The target was the probable nicotinate-nucleotide adenylyltransferase of Burkholderiales.

Target sequence: MGVKSVFANAAATAVKRSILVFGGSFDPVHMGHLALVQHFAKRLEVDEVRLVPAGQPWQKAQLKATAEQRIKMLELAFDEQLSVPFSIDQQEVERAAAQIPSYTVDTLTNMRSQWGNAQSNEEIALILLIGADQFHNFATWKNWQQIFKLAHIVVAARPGYSLQLDTLPREFAALWQQANGAIEDLKQCSFGKTWLETDLAWDISATRIRDELQQQGQTKETTSLIPRKVLDYLQVHHIYN

Starting minibinder sequence: DDDDEVFEDFDFENLSDEEAERVRARFRRRQAINRALGEGAGLSPRRRRRLRRLARRYNQFFFENREPYHERFGEYN

Predicted structure:
């Protein structure tokens, strides 16, 4: 049995519910986003997915669809596509409408404040899903160390990917390595663990989709990259034409 | 050699359009370097050492200048 019998005695504080948190611009949402969320919701056995569309105020020139349009496309893309419920958390859109910048630490803090008690904070896990490029920038995020106290951090990357931690700031690399463990560890506490998943190939980008729609219209190649209901919405509303 | 690019100081609160595009180009180049290192296949030891040196330089640049370019650099697109 060894020294780990203490963890068995602590099972009364085990996580009862987990929520996958996935943020992005979704301009537009596409099959890559859907596949990513489907994979991790199943792999991590989450109880809920929360999609967090970005606001626009400091990146207006880069976002082509309105917040309302991007929210509707998310609803259409994920409708009946998950075995667990999803919601669209509009807090970053709301901050943008009030000209307030959004930071992930504040988004996660807001989510936890909704539960209103310490027991729920120990029983509910947040799992923040990011890409490899976001991982390399993570140490530049506002109060990034606090994020480890609010959520687990999961990085999605291509097969064979390694993190190259020695190229990153030493404080971040050390904390990441200390927090990294087995995927089962994400179910034993509500925050503070990290995981790298390399089972996905990602060749889809919203930027490429927008460029191809503008230059060539809807082709067989482009239409295969976008959920059908989203493609219909784009066509009806003349988005990215 | 692209490896020898000189990193100039920018006034990130008052970037010109040209300066902003150079910062974005550096971000894209860093993404490519980190992707190549992370994927790793086919890199000679010499090329890997060179790319790691570049990665450290770019990672340091963005770490030191993080305030003007928040978390939306590298968000999943």
């Amino acid at each position: 049995m060894g020294v780990k019998s203490v963890f068995a005695n602590a099972a009364a504080t085990a996580v009862k519910r987990s929520i996958l948190v996935f943020g992005g611009s979704f301009d537009p949402v596409h099959m890559g986003h859907l596949a990513l969320v489907q994979h991790f919701a199943k792999r991590l056995e989450v109880d809920e997915v929360r999609l967090v569309p970005a606001g626009q105020p400091w990146q207006k020139a880069q976002l082509k669809a309105t917040a309302e349009q991007r929210i509707k496309m998310l609803e259409l893309a994920f409708d009946e596509q998950l075995s667990v419920p999803f919601s669209i958390d509009q807090q970053e859109v709301e901050r943008a409408a009030a000209q307030i910048p959004s930071y992930t630490v504040d988004t996660l803090t807001n989510m936890r404040s909704q539960w209103g008690n310490a027991q729920s904070n120990e029983e509910i896990a947040l799992i923040l899903l990011i890409g490899a490029d976001q991982f390399h920038n993570f140490a530049t995020w506002k109060n990034w160390q606090q994020i480890f106290k609010l959520a687990h951090i999961v990085v999605a990357a291509r097969p064979g990917y390694s993190l190259q931690l020695d190229t990153l700031p030493r404080e971040f690399a050390a904390l990441w390595q200390q927090a990294n463990g087995a995927i089962e560890d994400l179910k034993q506490c509500s925050f503070g663990k990290t995981w790298l998943e390399t089972d996905l190939a990602w060749d889809i980008s919203a930027t490429r989709i927008r460029d191809e729609l503008q230059q060539q219209g809807q082709t067989k190649e482009t239409t295969s990259l976008i959920p059908r209901k989203v493609l219909d919405y784009l066509q009806v509303h003349h988005i990215y034409n | 050699d692209d490896d020898d690019e000189v990193f100039e100081d920018f006034d990130f609160e008052n970037l010109s359009d040209e300066e902003a595009e150079r910062v974005r180009a550096r971000f894209r180049r860093r993404q490519a370097i980190n992707r190549a290192l992370g994927e790793g296949a086919g890199l000679s030891p010499r090329r890997r050492r060179r790319l790691r040196r570049l990665a450290r330089r770019y990672n340091q640049f963005f770490f030191e200048n993080r305030e003007p370019y928040h978390e939306r650099f590298g968000e999943y697109n």

All structures and binding outcomes described here were computed predictions, not measurements.

The first round introduced p.Arg56Tyr/p.His70Phe into the binder's second helix. Arg56 had formed a salt bridge with target Asp166 and rested against Thr167, while binder His70 lay against target Tyr103. The model suggested that the pair hindered recognition, so the starting design remained the baseline. The variant could not be placed reliably. Losing the charge opposite Asp166 was a plausible cause, although neither substitution was tested alone.

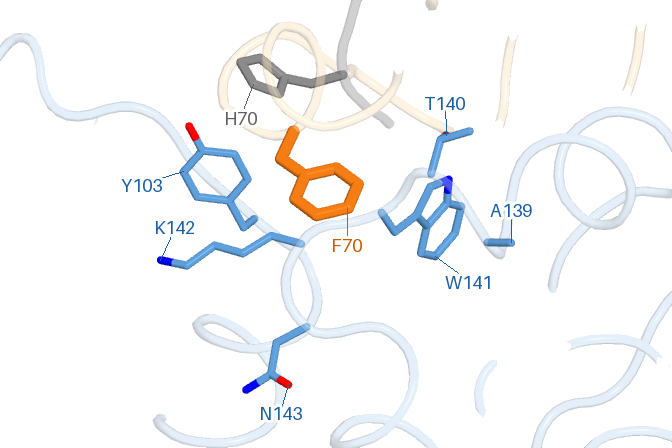
The p.His70Phe substitution, overlaid on the earlier pose, with the old side chain gray, the new one orange and target residues including Tyr103 and Trp141 blue. Only one of the repeated predictions is pictured each time, with dashes for its possible hydrogen bonds; the text goes by what most predictions agree on, which may be fewer bonds.

Round two made p.Arg48Lys/p.Arg72Ser in the same helix, where Arg48 had grazed target Gln164 and Arg72 had formed a salt bridge with target Glu92. This binder was expected to bind far less avidly than the baseline. No dependable pose emerged. Since lysine preserves a positive charge and serine does not, the broken salt bridge was the likelier, though unproven, explanation.

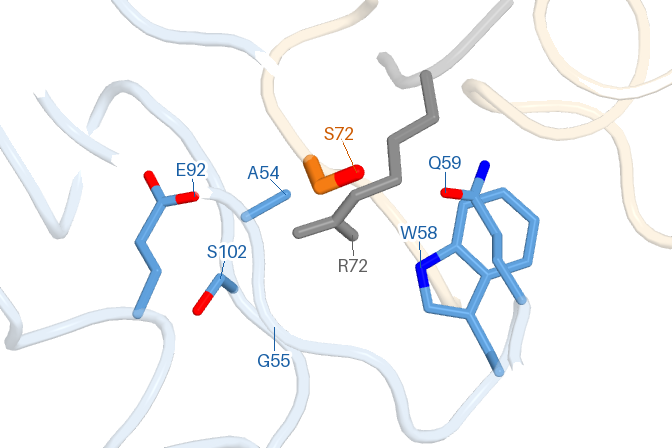
The p.Arg72Ser substitution, overlaid on the earlier pose near target Trp58, Gln59 and Glu92.

Round three assessed p.Asn34Gln, at a first-helix position that had leaned on target His136. The variant was predicted to outperform the baseline by a wide margin and replaced it. Longer by one methylene, Gln34 kept the His136 contact and hydrogen-bonded to target Thr167. The pose also shifted, adding hydrogen bonds from binder Gln31 and His70 to the target backbone at Asp133 and Thr140, respectively, and from binder Asn77 to target Thr104. The gain may have owed more to this repositioning than to the glutamine's own bond.

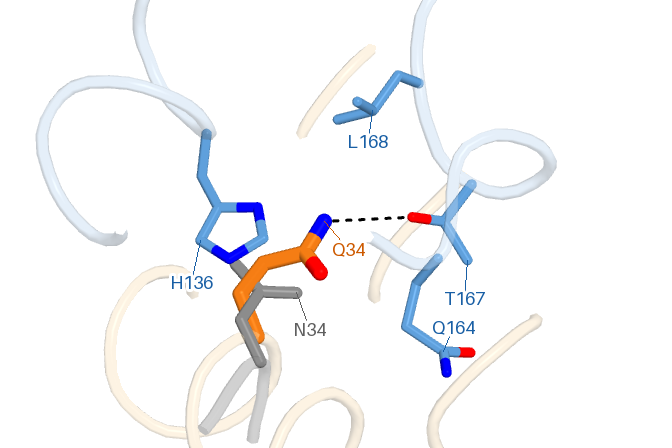
The p.Asn34Gln substitution beside target His136, Gln164, Thr167 and Leu168.

Round four altered both helices with p.Arg30Lys/p.Phe63Tyr. Arg30 had hydrogen-bonded to target Asn137 and the His136 backbone, and binder Phe63 had sat against target Ala139 and Pro169. Modelling indicated enhanced recognition, and both substitutions were carried forward. Lys30 preserved the arginine's hydrogen bonds, while Tyr63 kept the ring's contacts, reached target Trp144 and hydrogen-bonded to Glu171. A hydroxyl-bearing ring plausibly suited this nonpolar patch with its acidic edge, but its contribution was not isolated.

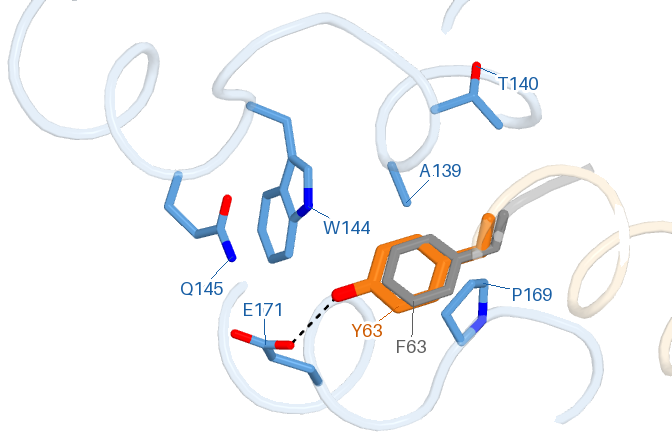
The p.Phe63Tyr substitution among target Ala139, Trp144, Pro169 and Glu171.

Round five tested p.Arg24Gln/p.Tyr76Pro. Arg24, in the first helix, had only brushed target Gln59. Tyr76, in the binder's terminal loop, had lain against target Gln59 and Asn137 and bonded through its backbone to Trp141. The variant was predicted to bind more avidly and became the baseline. Gln24 made no persistent contact, whereas Pro76 kept the backbone bond and settled against Trp141. Binder Asn77 exchanged its contacts with target Thr104, Gln134 and Trp141 for a backbone hydrogen bond to Asn137. Proline may have stiffened the loop usefully, though either substitution could have contributed.

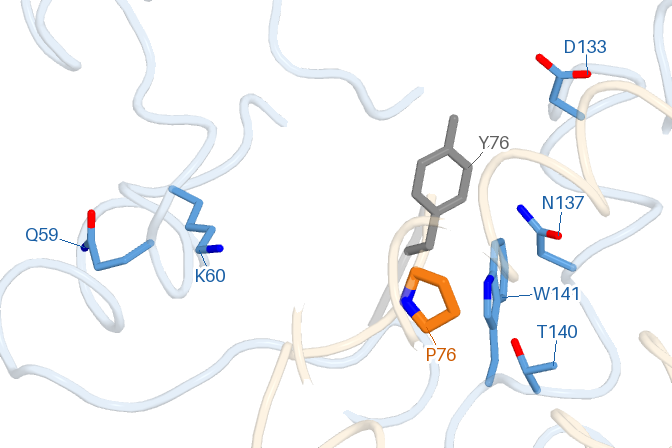
The p.Tyr76Pro substitution near target Gln59, Asn137 and Trp141.

Round six assessed p.Arg35Met/p.Asn77Glu. Arg35, in the first helix, had formed a salt bridge with target Asp133, and the binder's terminal Asn77 had its backbone bond to target Asn137. Predicted performance resembled that of the baseline, which was retained. Met35 lay against target Asp133 and Tyr161, while binder Glu77 kept the backbone bond and paired with target Lys60. The new contacts may have offset the loss of the arginine's salt bridge and of binder Pro76's packing.

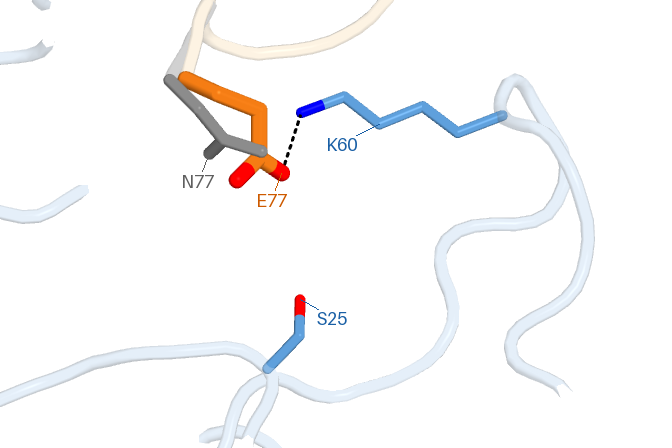
The p.Asn77Glu substitution with target Ser25 and Lys60.

Round seven placed p.Glu71Phe in the second helix, where the glutamate had made only glancing contact with target Trp58. The model suggested that this hindered recognition, and it was dropped. Phe71 found no stable partner. The salt bridge from binder Glu39 to target Arg158 disappeared, as did hydrogen bonds from binder His70 and Pro76 to target Thr140 and Trp141. The bulky ring therefore seemed to disturb the wider fit.

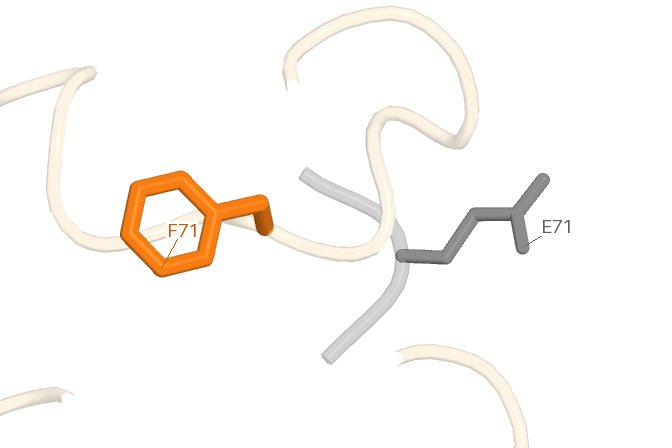
The p.Glu71Phe substitution, with the earlier binder overlaid on the new pose and no target residue near enough to draw.

Round eight made p.Gln34Asp, replacing a glutamine that by then rested on target His136 and hydrogen-bonded to both it and Thr167. The variant was expected to bind about as avidly as the baseline and was not adopted. The shorter aspartate still touched His136 but lacked the hydrogen bonds, implying that they were dispensable in this background.

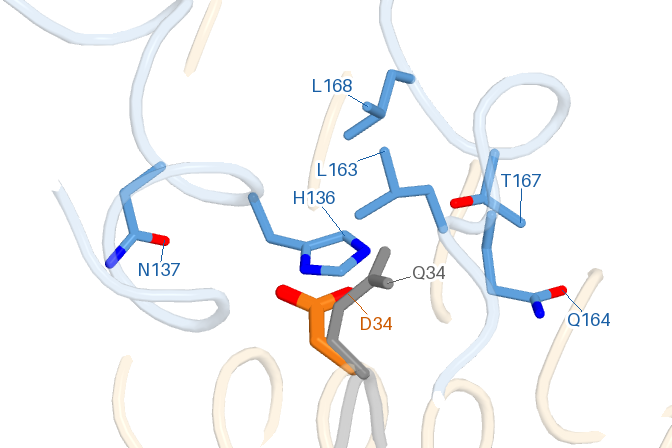
The p.Gln34Asp substitution beside target His136, Asn137 and Thr167.

Round nine assessed p.Asn59Asp/p.Gly74Tyr. Asn59, in the second helix, had hydrogen-bonded to the backbone of target Thr167, and Gly74, in the binder's terminal loop, had scarcely reached target Trp58. The variant was predicted to fall far short of the baseline, and its placement was uncertain. Aspartate cannot donate a hydrogen bond as an amide does, and tyrosine lacks glycine's compactness and backbone freedom, so either change could have been responsible.

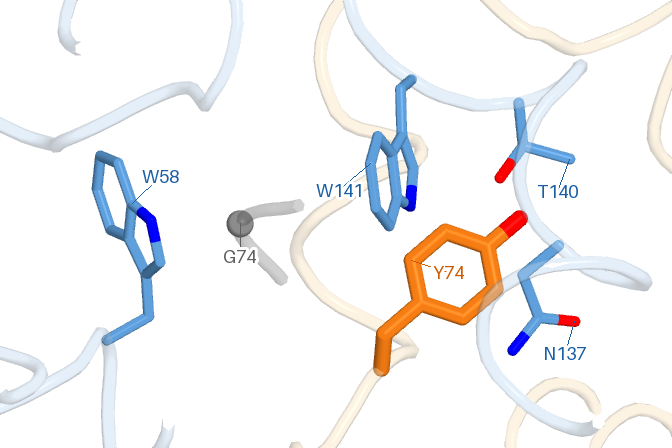
The p.Gly74Tyr substitution, overlaid on the earlier pose near target Trp58, Thr140 and Trp141.

Round ten introduced p.Arg52Lys into the second helix. The arginine had hydrogen-bonded to target Gln164, formed a salt bridge with Asp166 and touched Thr167. The model suggested little effect on recognition, and the baseline stood. Lys52 kept the salt bridge and the Thr167 contact but lost the Gln164 bond, so positive charge appeared more important here than arginine's additional hydrogen bonding.

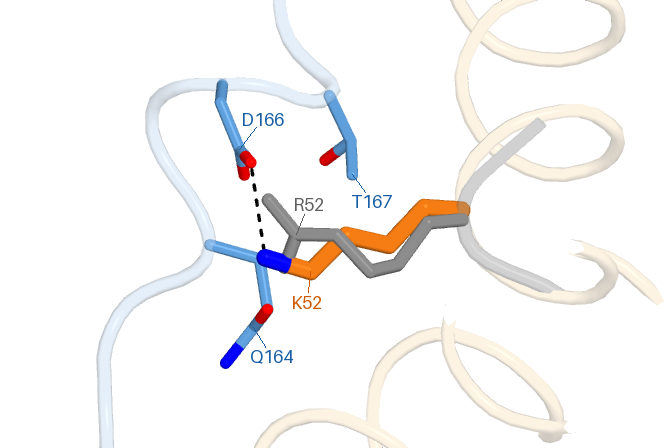
The p.Arg52Lys substitution facing target Gln164, Asp166 and Thr167.

Round eleven tested p.Asn77Glu alone, at the terminal residue whose backbone bonded to target Asn137. This binder was expected to bind about as avidly as the baseline, which was kept. The backbone bond persisted, but the salt bridge to target Lys60 did not recur. Comparison with round six suggested that the methionine at binder position 35 had also been roughly neutral.

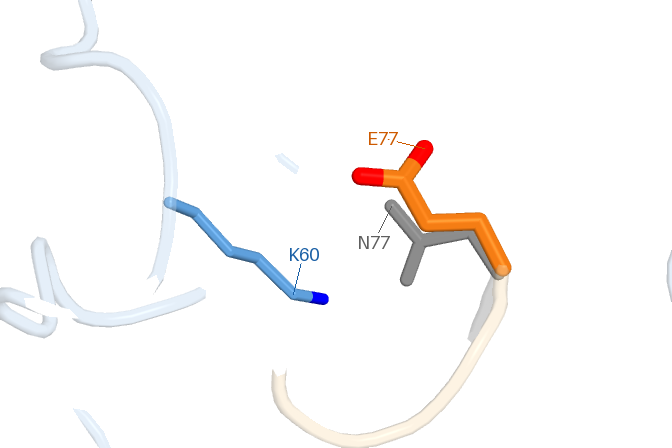
The p.Asn77Glu substitution near target Lys60.

Round twelve assessed p.Gln34Thr, again removing the amide that bonded to target His136 and Thr167. In the prediction it performed like the baseline and was not retained. Thr34 stayed against His136 without those bonds, while binder Asn59 gained packing and a further hydrogen bond with target Thr167, perhaps compensating.

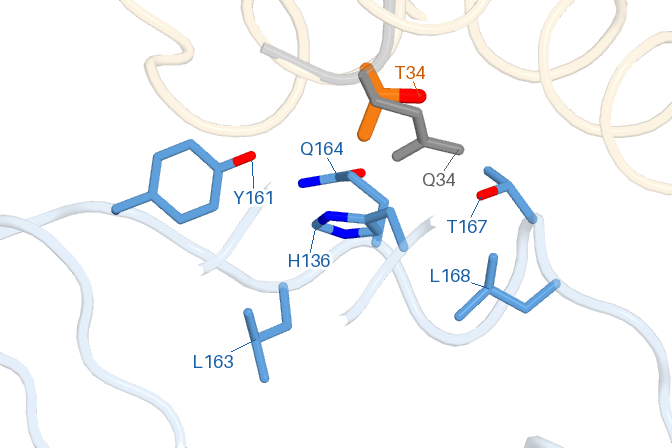
The p.Gln34Thr substitution among target His136, Tyr161 and Thr167.

Round thirteen made p.Asn77Leu, putting a nonpolar side chain on the residue whose backbone bonded to target Asn137. Modelling indicated essentially unchanged recognition, leaving the baseline in place. Leu77 lost that bond and merely skimmed target Ser25, Gln134 and Asn137, suggesting that the binder's terminal residue contributed little.

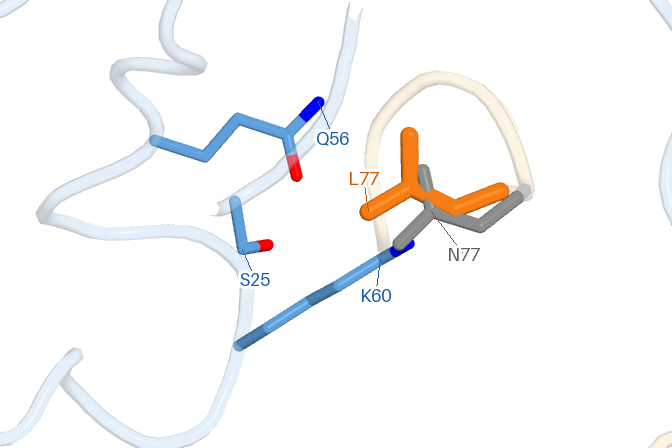
The p.Asn77Leu substitution near target Ser25, Gln56 and Lys60.

Round fourteen tested p.Leu37Tyr/p.Phe73Val. Leu37, in the first helix, had rested against target Gln164 and bonded to it through the binder's backbone. Phe73, in the binder's second helix, had lightly contacted target Trp58. The variant was predicted to bind far less avidly than the baseline. Without a trustworthy pose the cause remained unclear, although crowding by tyrosine or loss of the phenylalanine's support for the fold was conceivable.

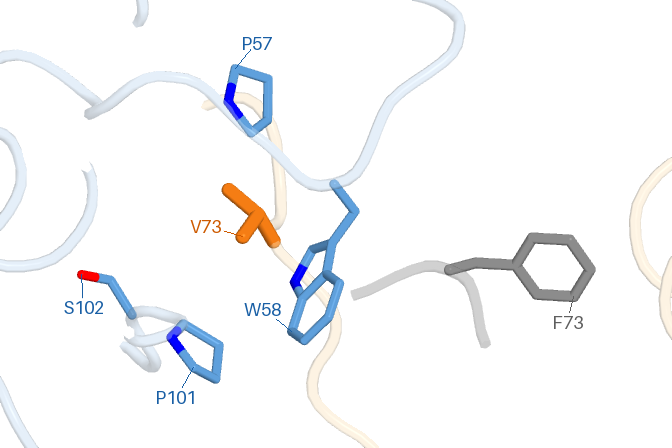
The p.Phe73Val substitution, overlaid on the earlier pose near target Pro57, Trp58 and Pro101.

Round fifteen assessed p.Lys30Met/p.Gln34Asn in the first helix. Lys30 had hydrogen-bonded to target Asn137 and the His136 backbone, and binder Gln34 to target His136 and Thr167. Predicted performance was close to the baseline, which remained. Met30 only grazed Asn137, and Asn34 simply rested on His136. This tolerance of the original asparagine hinted that the pose no longer depended on glutamine, although the contacts did not establish why.

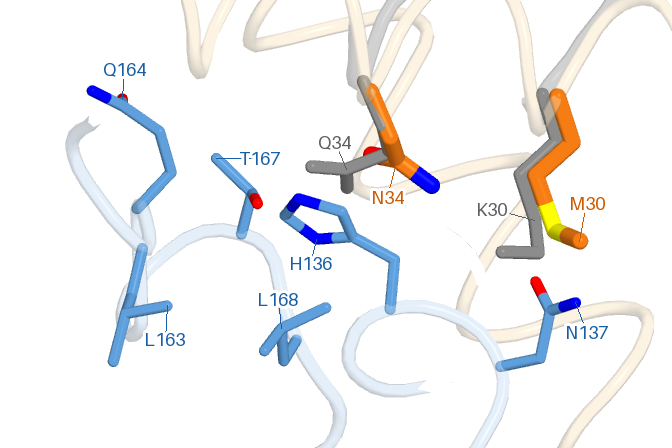
The p.Lys30Met/p.Gln34Asn substitutions beside target His136, Asn137 and Thr167.

The best design overall was that of round five, carrying p.Arg24Gln/p.Arg30Lys/p.Asn34Gln/p.Phe63Tyr/p.Tyr76Pro. It was predicted to bind far better than the starting design, with a confidently modelled interface.

Final sequence: DDDDEVFEDFDFENLSDEEAERVQARFRRKQAIQRALGEGAGLSPRRRRRLRRLARRYNQFFYENREPYHERFGEPN

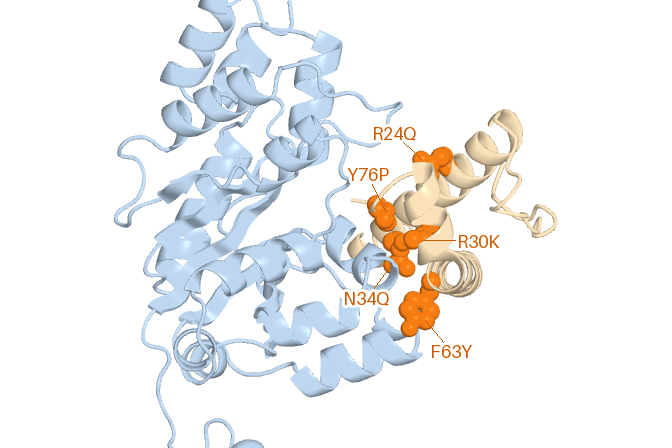
The final complex, with the target pale blue, the binder pale orange and side chains differing from the start shown as orange spheres.

Taken together, the predictions favored a largely polar interface spread over both helices and the terminal loop. In the binder's second helix, they favored positive side chains at 52 and 56 opposite target Asp166, an amide at 59 for the target's Thr167 backbone, tyrosine at 63 against target Trp144, Pro169 and Glu171, and histidine at 70 beside target Tyr103 and Thr140. In the first helix, binder Leu37, Gly38 and Glu39 met target Gln164, Ser162 and Arg158, respectively, and in the loop binder Glu75 and Pro76 engaged target Trp141. Most of these preferences rested on paired substitutions or contacts alone.

Glutamine at binder position 34 gave the only gain traceable to a single substitution, yet smaller polar residues sufficed there later, and positions 30, 35 and 77 also tolerated change. The predictions disfavored phenylalanine at 71 and the paired substitutions at 56 and 70, 48 and 72, 59 and 74, and 37 and 73. Each of these either removed a salt bridge or introduced an aromatic ring, or did both, so charges and bulk at these binder positions were best left as they stood.